Scientist: A tyrosine stands out on the helical face of this target, a bAvd-like domain-containing protein from Desulfobacterales, with leucines and acidic residues further along the site. The binder is a nanobody, numbered sequentially rather than by an antibody scheme.

The target sequence is: MTLQTGDIHALTRVYDLLLWIIPVLEKYPKTQKFLLADRIETGLLDIQDLLLQAVYTKQKLQALHQSNMRLEQIRFLIRLSKDLRFLGLKQYEHASGRVDEIGREIGGWIRHCRGRETQ

The starting nanobody is: DVQLVESGGGLVQPGGSLRLSCAASGRTRSNDPTGWFRQAPGKEREFVVAILRTGTTFDAVSLEGRFTISRDNAKNTVYLQINSLRPEDTAVYYCASARIIPVDGIFTPEGFDYWGQGTLVTVSS

In silico complex, binder last:
């Protein structure tokens, strides 16, 4: 298998969140489709790219740390979306929960890579 | 609604170089993941190189770094630079793109949604 079990989990969760959130983002007000919604979508697409980078290259920790930074930006933008009423409470809770899951998977991946680095 | 058009193929001598272009039109983001595949007669399409949204590139190890991908977002065009051409590089070269790549799909044709018609590169022996 070309992927570790933890690698698959993080990538799969990002992919699944993209499939769910893109139609939701399309319902943002027209002015926000090119601003807030676009930043959320491209941020998640960038995370997908960074996690693929972590799978297939030796620069794993750098890509994983960058993924975490982008994920925190996404968490903020999702909360802003709720505060501006572009997301309902249930949509916000669902999206926030999925972001939390992705964060836990990336964090576990980072710890795994650091354990190997100390050898 | 997405169109990809390859150009730049032709006949070259061994040891030569060639640059292929893949111009995209329609509703794409200029930095969507893009890959190059090739298909020699009687063989399956094989991965050559790809560039991701963030600019990270991957190339097939068997090609020994002779194939380089680059992107010009302003022109919505992706390039394949082929150096030190060999007769076994003779193939139809295809560019492909996708907005979202499945987990294990970046190195396989199944991971890409849009394909060009291909451009023939012939390396004389």
């Amino acid at each position: 298998m070309t992927l570790q079990t933890g690698d698959i989990h993080a990538l799969t969760r990002v992919y699944d969140l993209l499939l769910w959130i893109i139609p939701v983002l399309e319902k943002y007000p027209k002015t926000q489709k090119f601003l807030l919604a676009d930043r959320i979508e491209t941020g998640l697409l960038d995370i997908q790219d960074l996690l693929l980078q972590a799978v297939y290259t030796k620069q794993k920790l750098q890509a994983l740390h960058q993924s975490n930074m982008r994920l925190e930006q996404i968490r903020f933008l999702i909360r802003l979306s709720k505060d501006l009423r572009f997301l309902g409470l249930k949509q916000y809770e669902h999206a926030s929960g999925r972001v939390d899951e992705i964060g836990r998977e990336i964090g576990g991946w980072i710890r795994h890579c650091r354990g190997r680095e100390t050898q | 609604d997405v169109q990809l058009v390859e150009s730049g193929g032709g006949l070259v001598q061994p040891g030569g170089s060639l640059r292929l272009s893949c111009a995209a039109s329609g509703r794409t983001r200029s930095n969507d993941p893009t890959g190059w595949f090739r298909q020699a007669p009687g063989k399956e399409r094989e991965f050559v190189v790809a560039i991701l949204r963030t600019g990270t590139t991957f190339d097939a190890v068997s090609l020994e770094g002779r194939f380089t991908i680059s992107r010009d977002n302003a022109k919505n065009t992706v390039y394949l630079q082929i150096n030190s051409l060999r007769p076994e590089d003779t193939a139809v070269y295809y560019c492909a793109s996708a907005r979202i790549i499945p987990v294990d799909g970046i190195f396989t044709p199944e991971g890409f949604d849009y394909w060009g018609q291909g451009t023939l590169v012939t390396v004389s022996s």

Colleague: Every structure and change in binding here comes from computation, with nothing measured. Each candidate is compared with the parent, the best design so far, and replaces it only by improving on it.

Scientist: Does the nanobody with R99I retain less affinity than the parent?

Colleague: Yes, it is predicted to retain less. R99, in CDR3, forms a salt bridge with target E41, whereas isoleucine is uncharged and only grazes target L45. The bridge from binder R53 to target D46 also goes, so lost charge pairing is the likely cost.

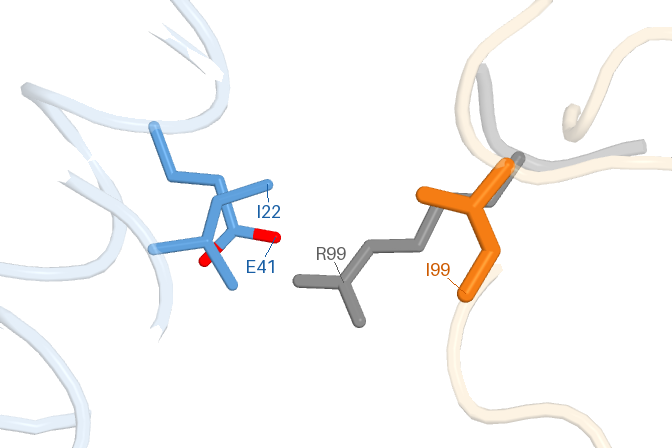
R99I near target I22 and E41, with the old side chain gray, the new one orange and target residues blue. Here and below, any dashes link polar atoms that lie close in one sampled model; the text follows the consensus of the predictions, so the two can differ.

Scientist: Would I101A hurt how it sticks to the target?

Colleague: Yes, it's predicted to hurt. This CDR3 residue hydrogen-bonds to target Q48 through its backbone, and alanine does too, so the contacts don't explain the drop. Perhaps isoleucine's bulk supports the loop.

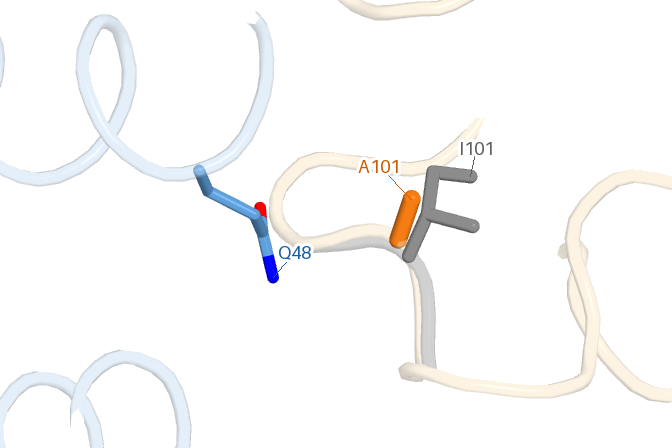
I101A beside target Q48.

Scientist: Might F58Y+R99L+F107Y be expected to bind more poorly?

Colleague: Yes, far more poorly, with no reliable pose emerging. In the parent, F58 in CDR2 and F107 in CDR3 both rest against target Y56. Each gains a hydroxyl while position 99 loses the charge that pairs with target E41, so blame can't be divided.

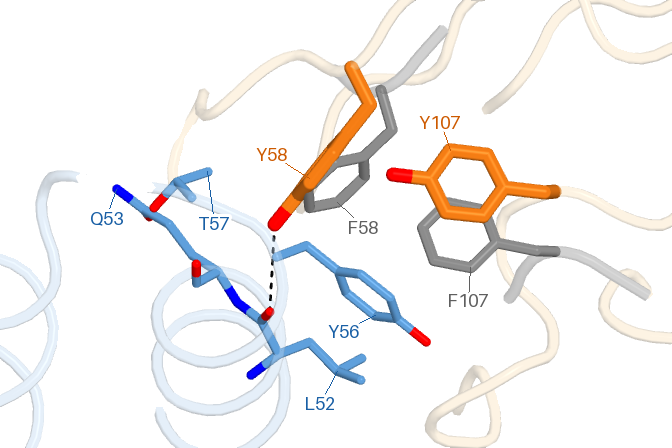
F58Y and F107Y with target L52, Q53, Y56 and T57.

Scientist: Is the F58R candidate a stronger or weaker binder?

Colleague: Much weaker in the prediction, which finds no convincing placement for it. A flexible, charged side chain is probably a poor substitute for the phenyl ring against target Y56.

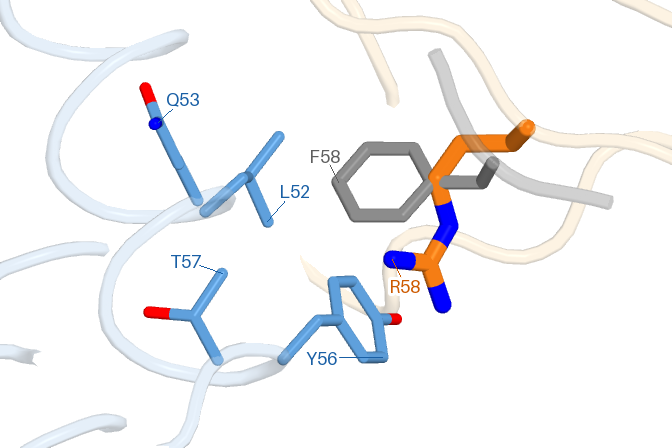
F58R with target L52, Q53, Y56 and T57.

Scientist: Should R99S be avoided?

Colleague: Yes, predicted binding drops sharply and the pose becomes uncertain. Serine is short and neutral, so like isoleucine it cannot replace the salt bridge to target E41.

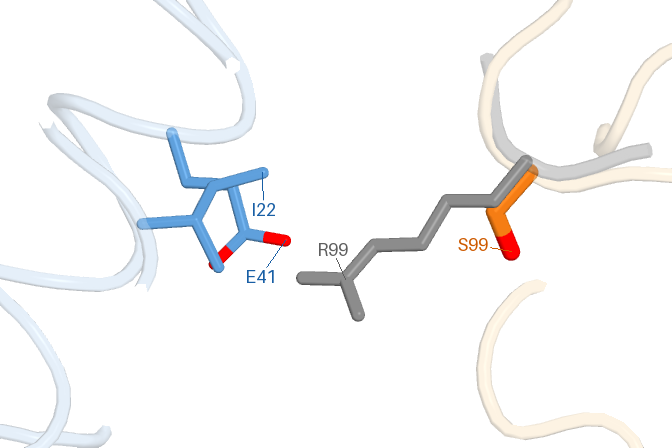
R99S near target I22 and E41.

Scientist: Does the L52H candidate hold less affinity than the parent?

Colleague: Far less, by prediction, and it has no dependable pose. The binder's L52, in CDR2, lies against target D49 and the target's own L52. A polar ring presumably fits that spot less well than leucine.

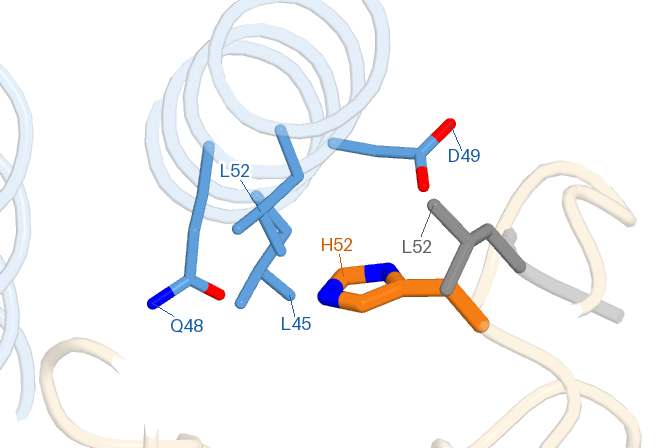
Binder L52H with target L45, Q48, D49 and L52.

Scientist: Would I106P hurt binding?

Colleague: No, it should actually help, according to the prediction, and this becomes the parent. Neither residue at this CDR3 position touches the target steadily, so contacts offer no explanation. Proline restricts the backbone and may hold the loop in a useful shape.

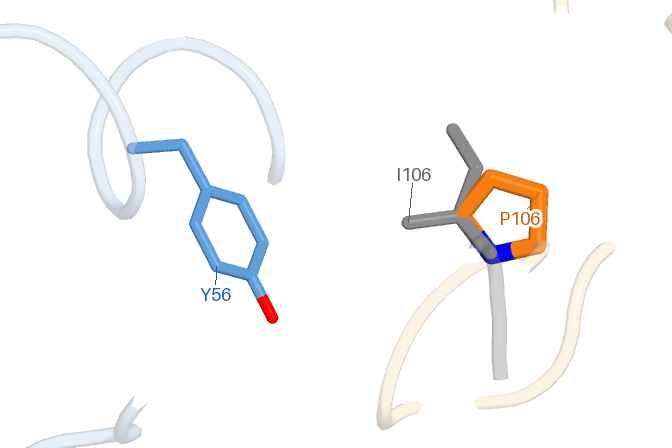
I106P near target Y56.

Scientist: Might L52M+R53E+T56L bind more poorly?

Colleague: Yes, much poorer binding is expected, with no settled pose. All of these sit in CDR2. In the parent, binder L52 meets target L52, T56 hydrogen-bonds to target Q53, and R53 pairs with target D46. Glutamate would bring negative charge near target D46 and D49, a plausible problem, though the mutations aren't separated.

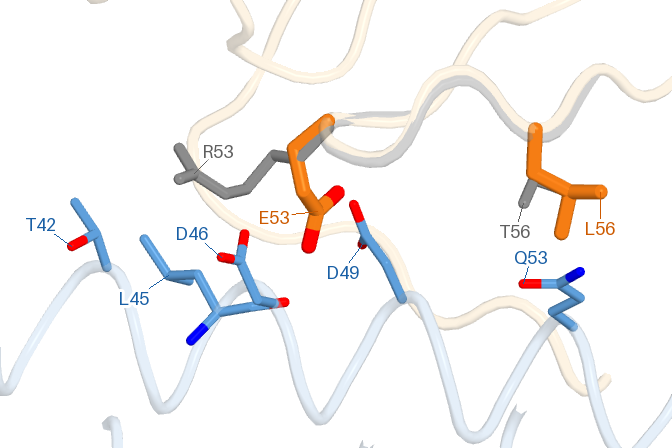
R53E and T56L laid onto the parent's pose, with target T42, L45, D46, D49 and Q53.

Scientist: Is F107L stronger or weaker than the parent?

Colleague: It is computed to be far weaker. Leucine still touches target Y56, and binder P106 joins it, but binder R53 and T54 lose packing against target T42 and D46 respectively. The interface seems to shift, although that doesn't clearly account for so large a loss.

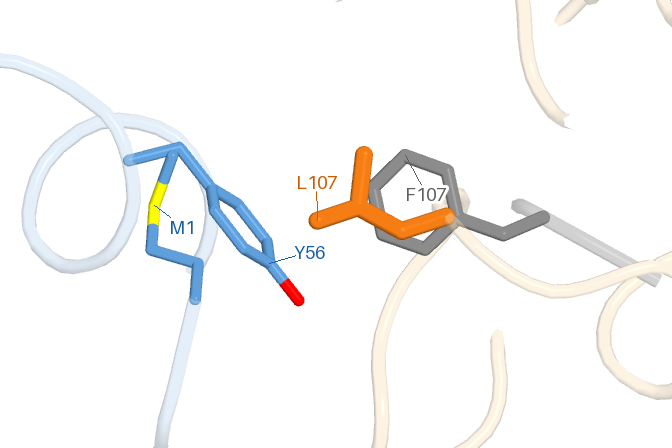
F107L with target M1 and Y56.

Scientist: Should L52H+R53Y+T54F be avoided?

Colleague: Yes, modelled binding falls steeply and no trustworthy pose remains. L52H already does badly alone. R53Y also removes the charge facing target D46, and T54F puts a large ring where threonine nestles against target D46 and D49. Their individual effects are unknown.

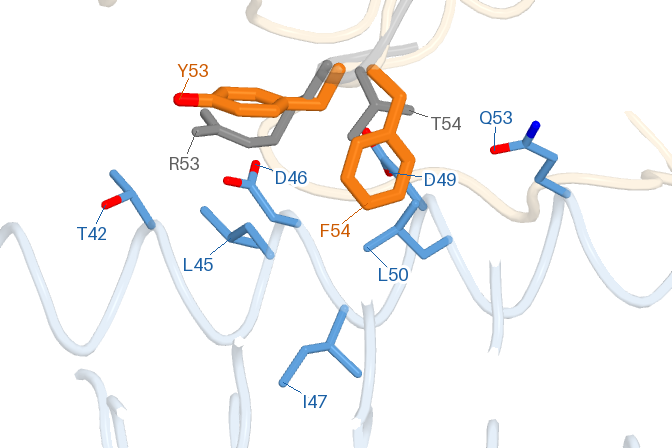
R53Y and T54F laid onto the parent's pose, with target T42, L45, D46, I47, D49, L50 and Q53.

Scientist: Does the T56V candidate retain less affinity?

Colleague: No, it is predicted to hold more, and it becomes the parent. Valine gives up threonine's hydrogen bond to target Q53 but keeps the packing. Binder T54 gains a hydrogen bond to target D49, and F58 reaches target L52. A similarly shaped nonpolar side chain may let CDR2 seat better.

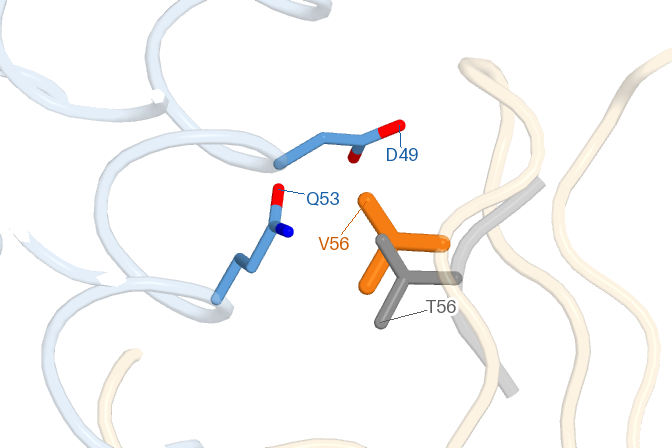
T56V with target D49 and Q53.

Scientist: Would T54R+P102R+F107K hurt how it sticks?

Colleague: No, the combination is predicted to help, and all three carry forward. R54 keeps the backbone hydrogen bond to target D49, trades packing on target D46 for L50, and hydrogen-bonds to target Q66, despite approaching the like-charged target R70. In CDR3, R102 only brushes target Y15, much as proline does, and K107 still lies against target Y56. R54's longer reach may contribute, but no single mutation can be credited.

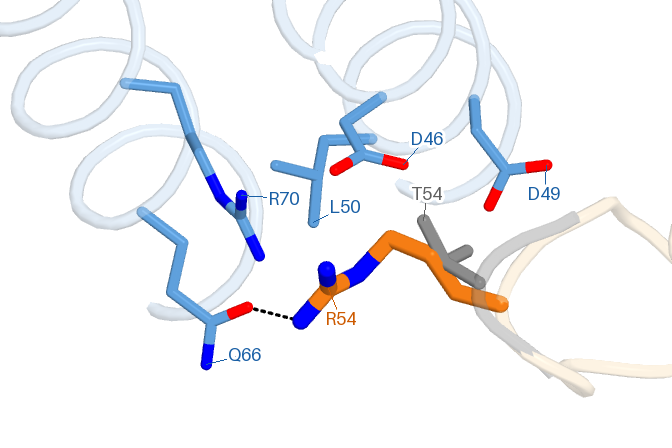
T54R with target D46, D49, L50, Q66 and R70.

Scientist: Might L52R+R53K+F58R be expected to bind more poorly?

Colleague: Yes, far more poorly, and no credible pose is found. Arginines replace the hydrophobic residues touching target L52 and Y56, and F58R is already damaging alone on an earlier parent. Lysine keeps R53's charge beside target L45 and D49, but its own effect is hidden.

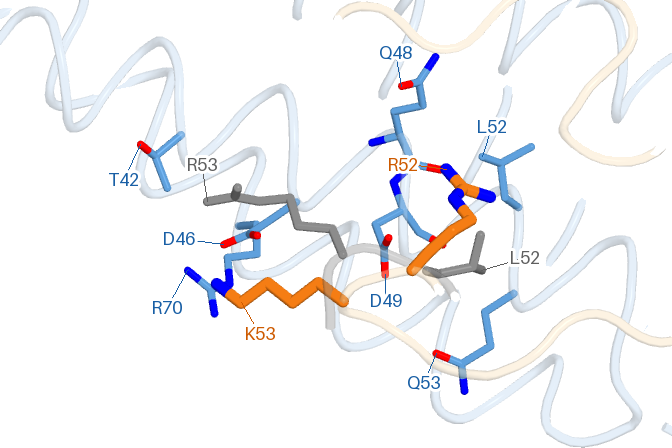
Binder R53K and L52R laid onto the parent's pose, with target T42, D46, Q48, D49, L52, Q53 and R70.

Scientist: Is I101F+V103I+K107L a stronger or weaker binder?

Colleague: Much weaker, as modelled, though the contacts change little and don't say why. F101 retains those with target Q48 and L52, L107 stays on target Y56, and CDR3 position 103 moves from target Y15 to T12. Leucine at 107 is a suspect, given its earlier result, but it isn't isolated here.

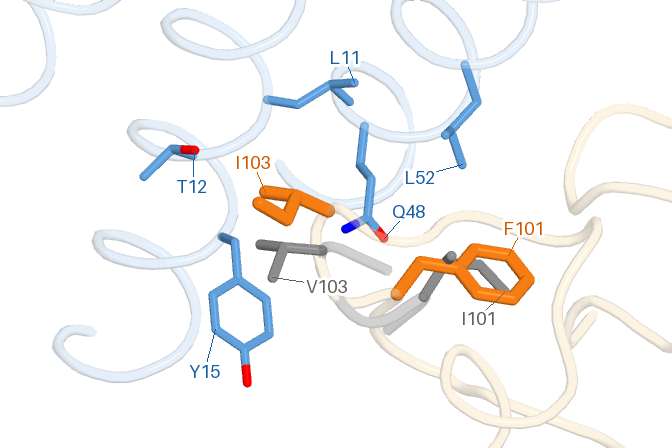
I101F and V103I with target L11, T12, Y15, Q48 and L52.

Scientist: Should L52F+F58Y+V103Y be avoided?

Colleague: Yes, predicted binding drops greatly, even with broader contact. F52 adds target D49 and Y56, Y58 stays on target Y56, and Y103 spreads from target Y15 to L11 and T12. Meanwhile R29, in CDR1, loses its hydrogen bond to target T42. The added bulk may disturb the fit, though the culprit is unclear.

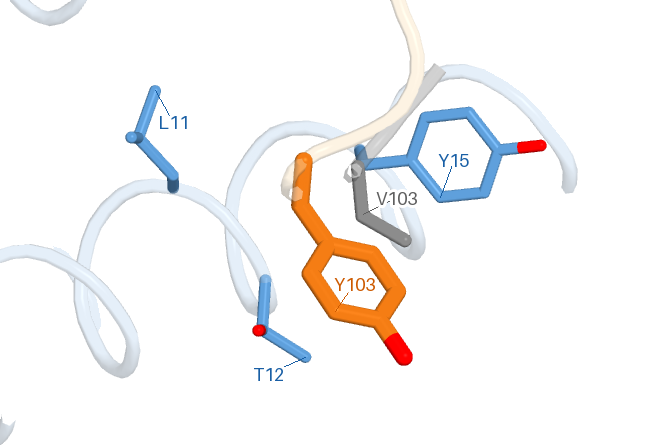
V103Y with target L11, T12 and Y15.

Scientist: Does the F58P candidate retain less affinity than the parent?

Colleague: Yes, far less is predicted. Proline still touches target Y56, and binder V56 gains contact with target T57. But proline offers no aromatic face and constrains the backbone, either of which could matter.

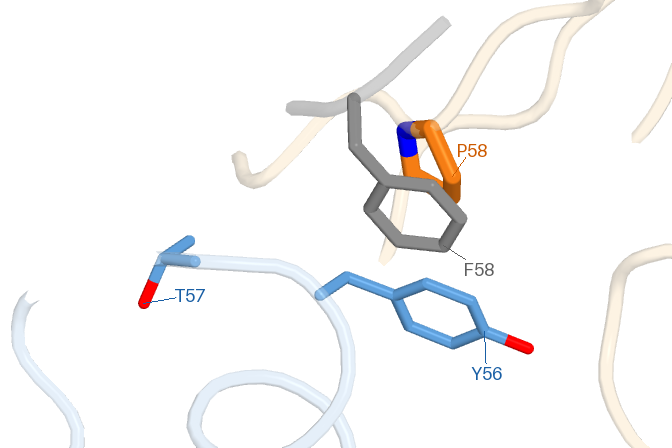
F58P with target Y56 and T57.

Scientist: Which design comes out best overall?

Colleague: The one carrying T54R+T56V+P102R+I106P+F107K. It is predicted to bind far better than the start, with a confidently modelled interface.

Its sequence is: DVQLVESGGGLVQPGGSLRLSCAASGRTRSNDPTGWFRQAPGKEREFVVAILRRGVTFDAVSLEGRFTISRDNAKNTVYLQINSLRPEDTAVYYCASARIIRVDGPKTPEGFDYWGQGTLVTVSS

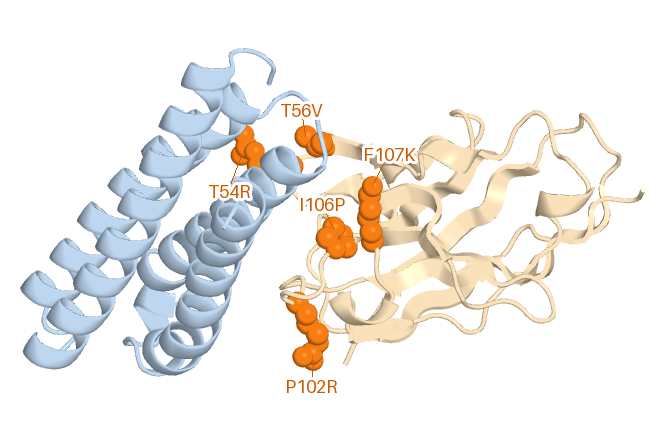
The whole final complex, with the target pale blue, the binder pale orange and side chains that differ from the start as orange spheres.

Scientist: So what does this target want from a binder?

Colleague: The predictions favor positive charge facing its acidic patch, with binder R99 on target E41 and R29, never varied here, on target D38 and E41. They favor hydrophobic residues of the right size alongside: leucine at 52 against target L52, valine at 56 against target Q53, and phenylalanine at 58 against target Y56. Binder R53 and R54 anchor to target D49 through their backbones, as I101 does to target Q48, while I100 and V103 cover target Y15. Proline is favored at 106, and lysine at 107 is supported only in combination with R54 and R102.

The predictions argue against neutralizing 99, shrinking 101 to alanine, histidine at 52, arginine or proline at 58, and leucine at 107. Here, touching more of the target does not by itself mean better predicted binding.